# Refining a minibinder against a PaaI family thioesterase

How does a small protein grip a surface made mostly of beta strands? On this PaaI family thioesterase from Solirubrobacterales, the site mixes small polar side chains with hydrophobic ones and is bordered by charged residues. A binder must cover the greasy parts while finding partners for the polar groups it buries.

Target sequence: MTDRPDPAALAARFATVLEVPVHRALEVRFADPDDPTQGLLLPVRGLALNPQRVLHGGLVPTLLDVAAYLTVVPHLRPGTNAVTHTAQASLARAVPEGATVRFVGHLDRIGRTLAFCGARAYDGDRLVATGTLVKSIVPLPDGSARDA

Starting binder sequence: DDEDSASATYSFTFVNLNGDDDDDDDDIYSLTMIETLYVYKDGEEIEPLESTSESYLTKEQLEEMLEILLEIFGATKITEDGEIKLNFTQDYN

The two are predicted to dock like this:
């Protein structure tokens, strides 16, 4: 018996990430379109700016969460999803308008009920934020694996 | 020059909300997670950043979280006054 996810179901789950209206409005994209687990890029412009014209700090925890989720997705058992149980973030540096921030997730461990994961945000090589996340592993609403 | 080091300390505190000495599998635990991020520039510590979150766990989730914290993060476990505390440190370099 294999634990490998169905490629079509995996691709569909990744696609929903970019379809979230706020992610689309912010022009979020995958850092590697061929491997969404490599994280996200956020251009620091427009809706991403706070009044001081730097990256709005409120967006950072949200995108750290998404980047962590991307690393969990390939390891989800059929018929389950991961939802945020606990999340926190530390914002170490402001990011100026015109930069592009890279959000990179990692999975520490996925178990029966929880996944420990996290993410880091970078402006070039500079660490600008860290995120620590716990995801609950829950059944999908209809009790079956989601198809693309 | 902004490539200096960072580290964080973590404190996870678990409290059984259904009362002391209750072995019921339906128990609910609170979790308070505190992160303190230390950023070092040129070997000097600059102002630390603290964040706190609160959440709730079933007994099964608590047991799995304790296993992960002890095995993966090498946390130090302290049980005192009906509270379970786990502490560990991470380096970000």

The 93-residue binder initially meets the target mainly through three strands and a helix. All structures and effects on binding described here are computed, not measured. Each trial alters the reference, meaning the best design so far, and is compared with it. Because changes come in pairs, their individual effects remain inferences.

## Trial 1: Positions 65 and 69

Changing methionine 65 to leucine and leucine 69 to alanine is predicted to diminish binding. In the reference helix, Met65 rests against target Leu114, Phe116 and Val134, and Leu69 also touches Phe116. The variant cannot be placed reliably on the target, perhaps because shorter side chains leave this hydrophobic patch poorly covered.

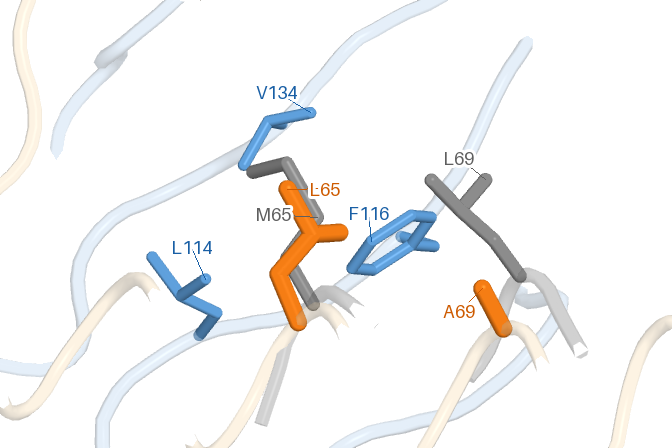
Methionine 65 to leucine and leucine 69 to alanine near target Leu114, Phe116 and Val134, with old side chains gray, new ones orange and target residues blue. Throughout, dashed lines are the polar contacts of just the one model drawn; some don't hold up in repeat predictions, and the text doesn't count them.

## Trial 2: Positions 37 and 55

With leucine 37 to glutamate and serine 55 to alanine, the design is expected to be a much weaker binder. On the reference's strands, Leu37 touches target Ser90 and Ser55 hydrogen-bonds to target Thr86. No dependable complex emerges for the variant. Burying a charge and deleting a bonding hydroxyl are both plausible costs.

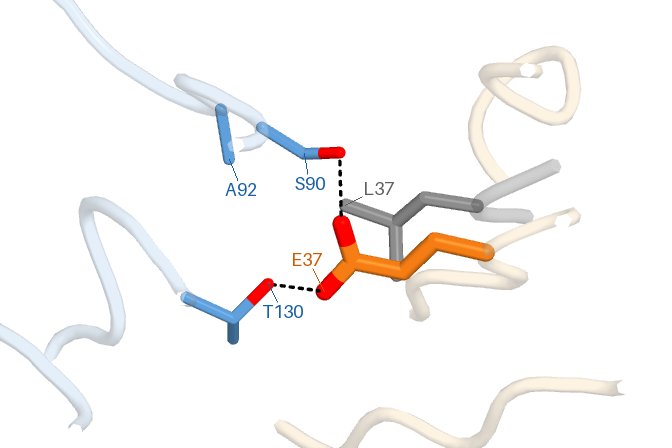
Leucine 37 to glutamate, with target Ser90, Ala92 and Thr130.

## Trial 3: Positions 62 and 90

Changing leucine 62 to methionine and glutamine 90 to arginine is predicted to boost binding greatly. Helix position 62 makes no lasting target contact with either side chain. Neither does Gln90, on the binder's fifth strand, but Arg90 forms a salt bridge with target Asp108 and both touches and hydrogen-bonds to target His106. Arginine's reach and positive charge probably explain the gain. Both changes enter the reference.

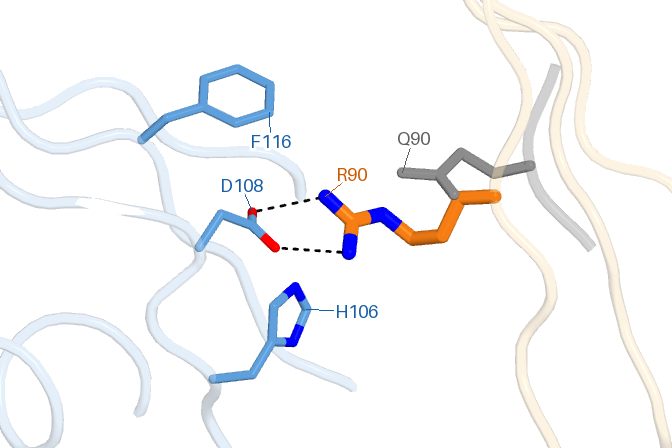
Glutamine 90 to arginine, with target His106, Asp108 and Phe116.

## Trial 4: Positions 33 and 56

A design carrying methionine 33 to glycine and tyrosine 56 to proline is predicted to bind far worse. The reference lays Met33 across target Thr86, Gln88 and Thr132, while the Tyr56 backbone hydrogen-bonds to target His85. The variant's position on the target is uncertain. Glycine removes the side chain, proline lacks a backbone NH, and either could destabilize its strand.

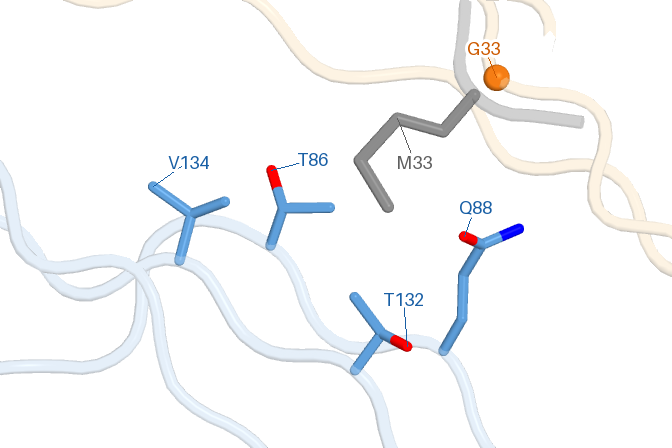
Methionine 33 to glycine, with target Thr86, Gln88, Thr132 and Val134.

## Trial 5: Positions 3 and 90

Together, glutamate 3 to valine and arginine 90 to asparagine are predicted to diminish binding sharply. The binder's loop residue Glu3 lies against target Tyr122 and Asp125, whereas valine only grazes Asp125. Asn90 loses the links to target His106 and Asp108, suggesting that a short, neutral amide cannot replace arginine.

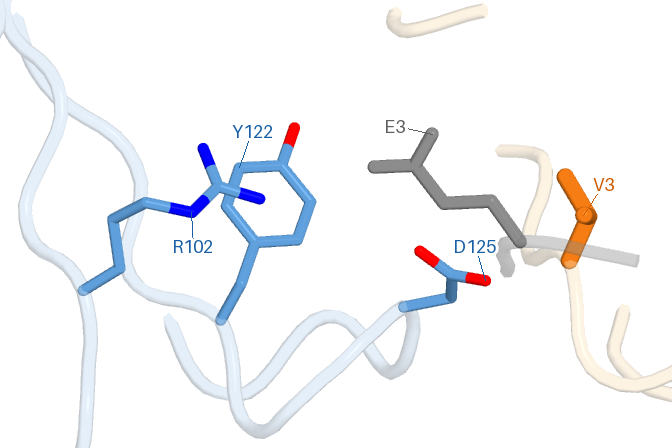
Glutamate 3 to valine, with target Arg102, Tyr122 and Asp125.

## Trial 6: Positions 67 and 90

Changing glutamate 67 to arginine and arginine 90 to valine is expected to give a far weaker binder. In the reference, Glu67 pairs with target Arg109 and Arg90 with target Asp108. The variant has no trustworthy bound arrangement, plausibly because one attraction becomes a repulsion and the other disappears.

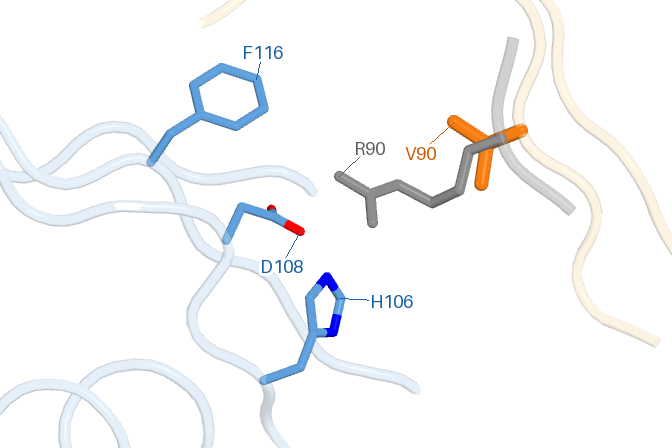
Arginine 90 to valine, with target His106, Asp108 and Phe116.

## Trial 7: Positions 39 and 57

With valine 39 to methionine and leucine 57 to arginine, the design is predicted to bind much worse. The reference's strand residues Val39 and Leu57 touch target Leu127 and His85, respectively. The variant does not dock convincingly, so any explanation is tentative, but a positive charge may fit poorly beside His85.

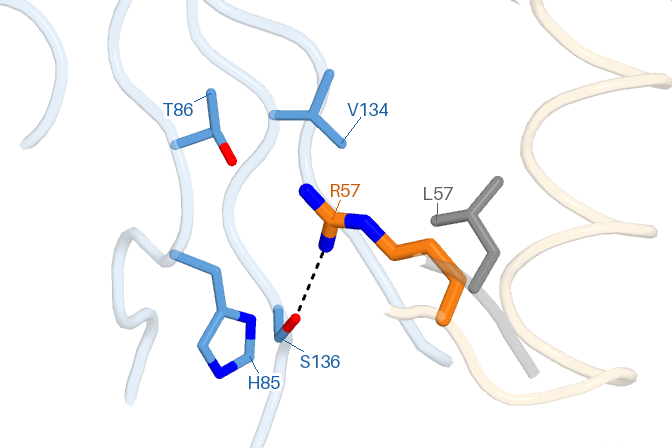
Leucine 57 to arginine, with target His85, Thr86, Val134 and Ser136.

## Trial 8: Positions 64 and 92

Changing glutamate 64 to glutamine and tyrosine 92 to tryptophan is predicted to diminish binding. From the binder's helix, Glu64 hydrogen-bonds to the backbone of target Arg112, Thr113 and Leu114. Glutamine loses the Arg112 bond, perhaps because a carboxylate better suits this cluster of backbone groups. In the binder's terminal loop, Trp92 keeps tyrosine's contact with target Arg120 but not with Thr130.

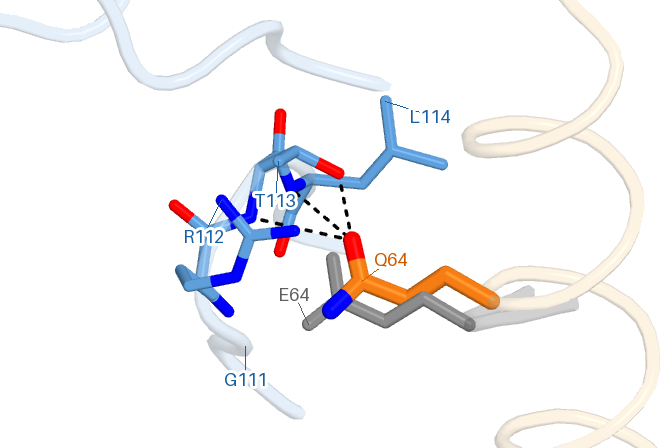
Glutamate 64 to glutamine, with target Gly111, Arg112, Thr113 and Leu114.

## Trial 9: Positions 55 and 68

A much weaker binder is expected from serine 55 to asparagine and isoleucine 68 to tyrosine. Asn55 keeps the hydrogen bond to target Thr86 and adds one to the His85 backbone. Tyr68 still touches target Arg109 and also bonds to the Gly111 backbone. However, binder Ser53 loses its backbone bond to target Gln88, and binder Tyr10 and Phe73 lose contacts. The larger side chains may win local bonds by disturbing the wider fit.

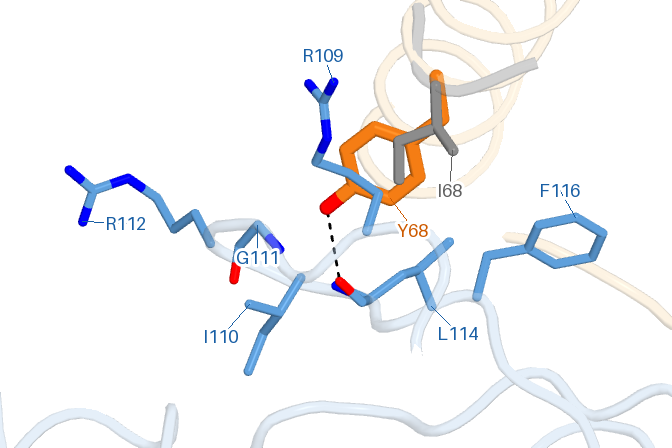
Isoleucine 68 to tyrosine, with target Arg109, Ile110, Gly111, Arg112, Leu114 and Phe116.

## Trial 10: Positions 35 and 52

Changing glutamate 35 to leucine and threonine 52 to tyrosine is predicted to diminish binding substantially. On the binder's second strand, Glu35 hydrogen-bonds to target Ser90 and Thr132, which leucine merely brushes. Binder position 52 has only marginal contact with target Gln88 before and after. Leaving the target's hydroxyls without their partner is the likelier cost.

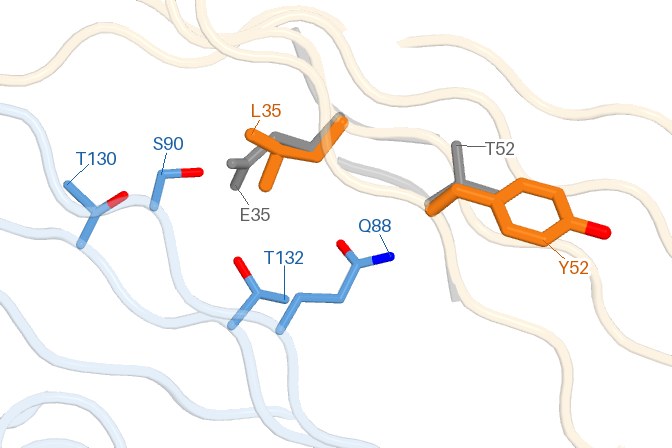
Glutamate 35 to leucine and threonine 52 to tyrosine, with target Gln88, Ser90, Thr130 and Thr132.

## Trial 11: Positions 4 and 33

The variant with aspartate 4 to glutamate and methionine 33 to leucine is predicted to bind worse. Glu4 preserves a salt bridge with target Arg93 but gives up aspartate's contacts with target Asp125, Arg126 and Leu127. Leu33 touches target Gln88 but no longer Thr86 or Thr132. Both changes keep the chemical class, so length and shape probably matter here.

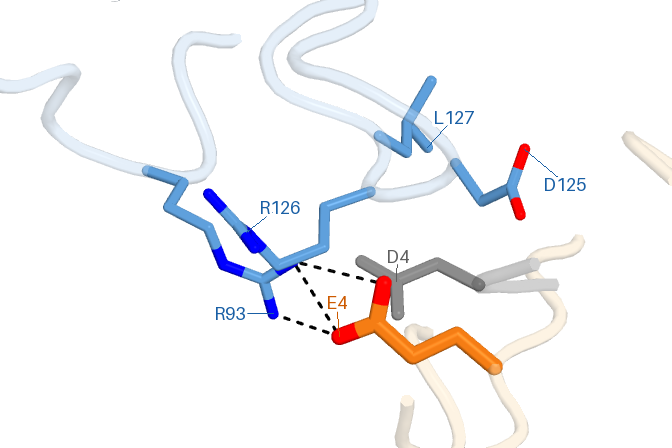
Aspartate 4 to glutamate, with target Arg93, Asp125, Arg126 and Leu127.

## Trial 12: Positions 39 and 57

Changing valine 39 to glutamate and leucine 57 to methionine is predicted to boost binding. Glu39 trades valine's contact with target Leu127 for a salt bridge with target Arg93, which binder Asp4 releases. A strand may present this charge more steadily than a loop does. Met57 stays against target His85, while binder Met65 and Phe88 gain contact with target Phe116. Both changes are carried forward into the reference.

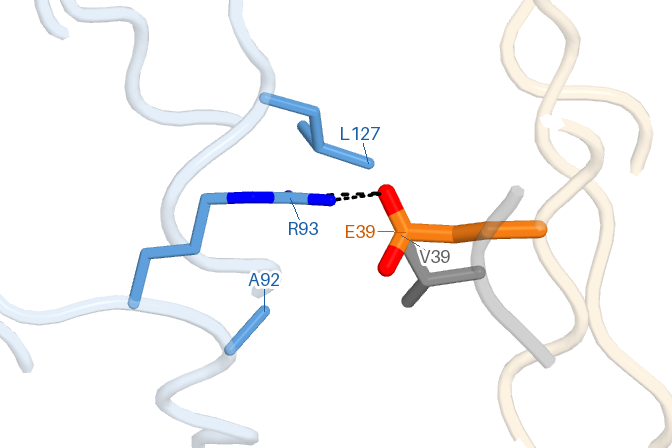
Valine 39 to glutamate, with target Ala92, Arg93 and Leu127.

## Trial 13: Positions 10 and 65

With tyrosine 10 to glutamine and methionine 65 to leucine, predicted binding is essentially unchanged. Gln10 hydrogen-bonds to target Thr132, which tyrosine only skims in the reference. Leu65 retains target Val134 but loses Leu114 and Phe116, so gain and loss may cancel. This hints that Ala69 contributed to the decline in trial 1, although the backgrounds differ. Neither change is kept.

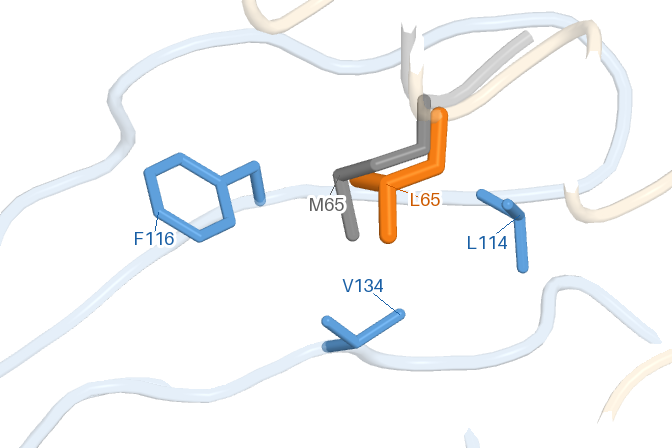
Methionine 65 to leucine, with target Leu114, Phe116 and Val134.

## Trial 14: Positions 51 and 61

Introducing serine 51 to aspartate and glutamine 61 to phenylalanine is expected to yield a weaker binder. Phe61 extends glutamine's contact with target Leu114 to His85, Thr113, Val134 and Ser136. Asp51 gains a backbone bond to target Gln88 but loses serine's bond to target Ser90. Binder Glu35 and Glu64 also lose bonds to target Thr130 and Leu114, respectively. The added surface apparently fails to repay these polar losses.

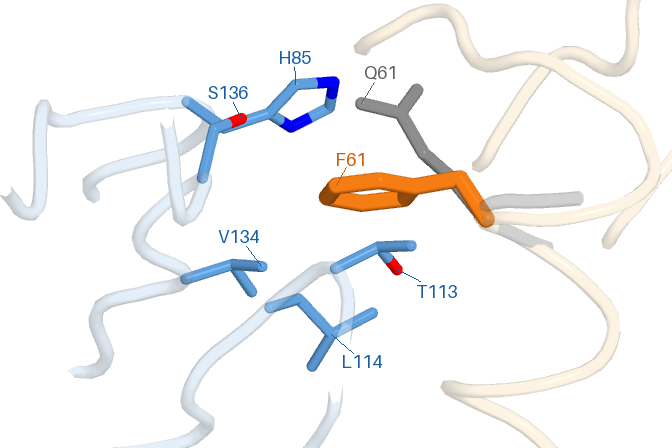
Glutamine 61 to phenylalanine, with target His85, Thr113, Leu114, Val134 and Ser136.

## Trial 15: Positions 39 and 49

After changing glutamate 39 to asparagine and leucine 49 to methionine, the design is predicted to bind worse. Asn39 forfeits the salt bridge with target Arg93 and only glances off target Ala92 and Leu127. Met49 shifts from target Ser90 to Leu91 while keeping Ala92. The missing charge is the more likely cause.

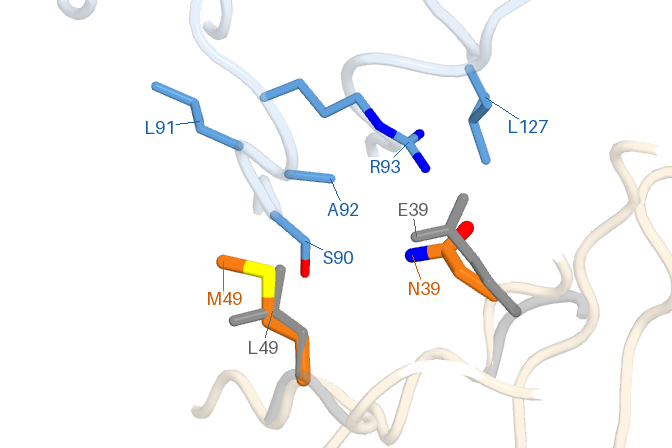
Leucine 49 to methionine and glutamate 39 to asparagine, with target Ser90, Leu91, Ala92, Arg93 and Leu127.

## Trial 16: Positions 37 and 60

Changing leucine 37 to methionine and glutamate 60 to leucine is predicted to diminish binding greatly. Met37 touches target Thr130 as leucine does, but Leu60, in the helix, loses the salt bridge with target Arg112 and finds no replacement. That probably hurts, as may the loss of contacts between binder Glu35 and target Thr130 and between binder Phe88 and target Phe116.

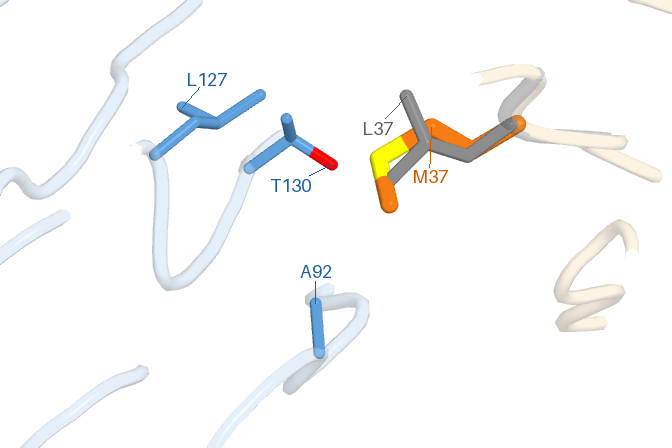
Leucine 37 to methionine, with target Ala92, Leu127 and Thr130.

## The resulting design

The best design comes from trial 12 and combines valine 39 to glutamate, leucine 57 to methionine, leucine 62 to methionine and glutamine 90 to arginine. It is predicted to bind far better than the start, with a confidently modelled interface.

Final binder sequence: DDEDSASATYSFTFVNLNGDDDDDDDDIYSLTMIETLYEYKDGEEIEPLESTSESYMTKEQMEEMLEILLEIFGATKITEDGEIKLNFTRDYN

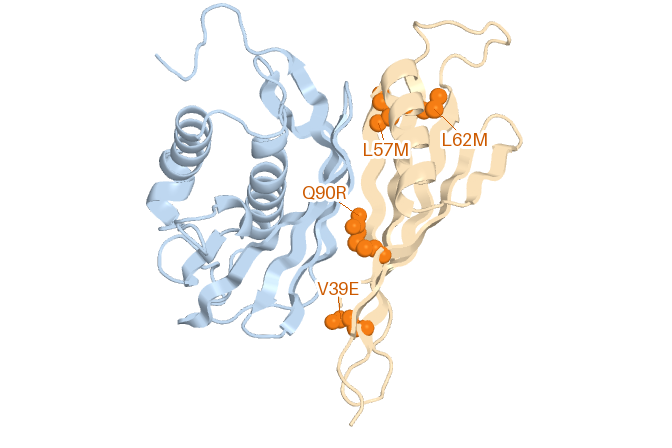
The whole final complex, with the target pale blue, the binder pale orange and side chains that differ from the start as orange spheres.

## What this target wants from a binder

The predictions favor complementary charges around the site: binder Arg90 for target Asp108 and His106, Glu39 for target Arg93, and Glu60 for target Arg112. Acidic helix residues also suit target Arg109, and binder Glu64 suits the backbone of the adjoining loop.

Along the strands, they favor hydrogen bonding from binder Glu35, Ser51, Ser53 and Ser55 to target Thr86, Gln88, Ser90 and Thr130, with hydrophobic side chains at binder positions 33, 37 and 57. Target Phe116 is covered by binder Phe12, Met65, Leu69, Phe73 and Phe88, though leucine at 65 appears tolerable.

The predictions argue against removing or reversing paired charges, putting glycine or proline into the contacting strands, and adding bulk that gains local contacts at the expense of existing hydrogen bonds.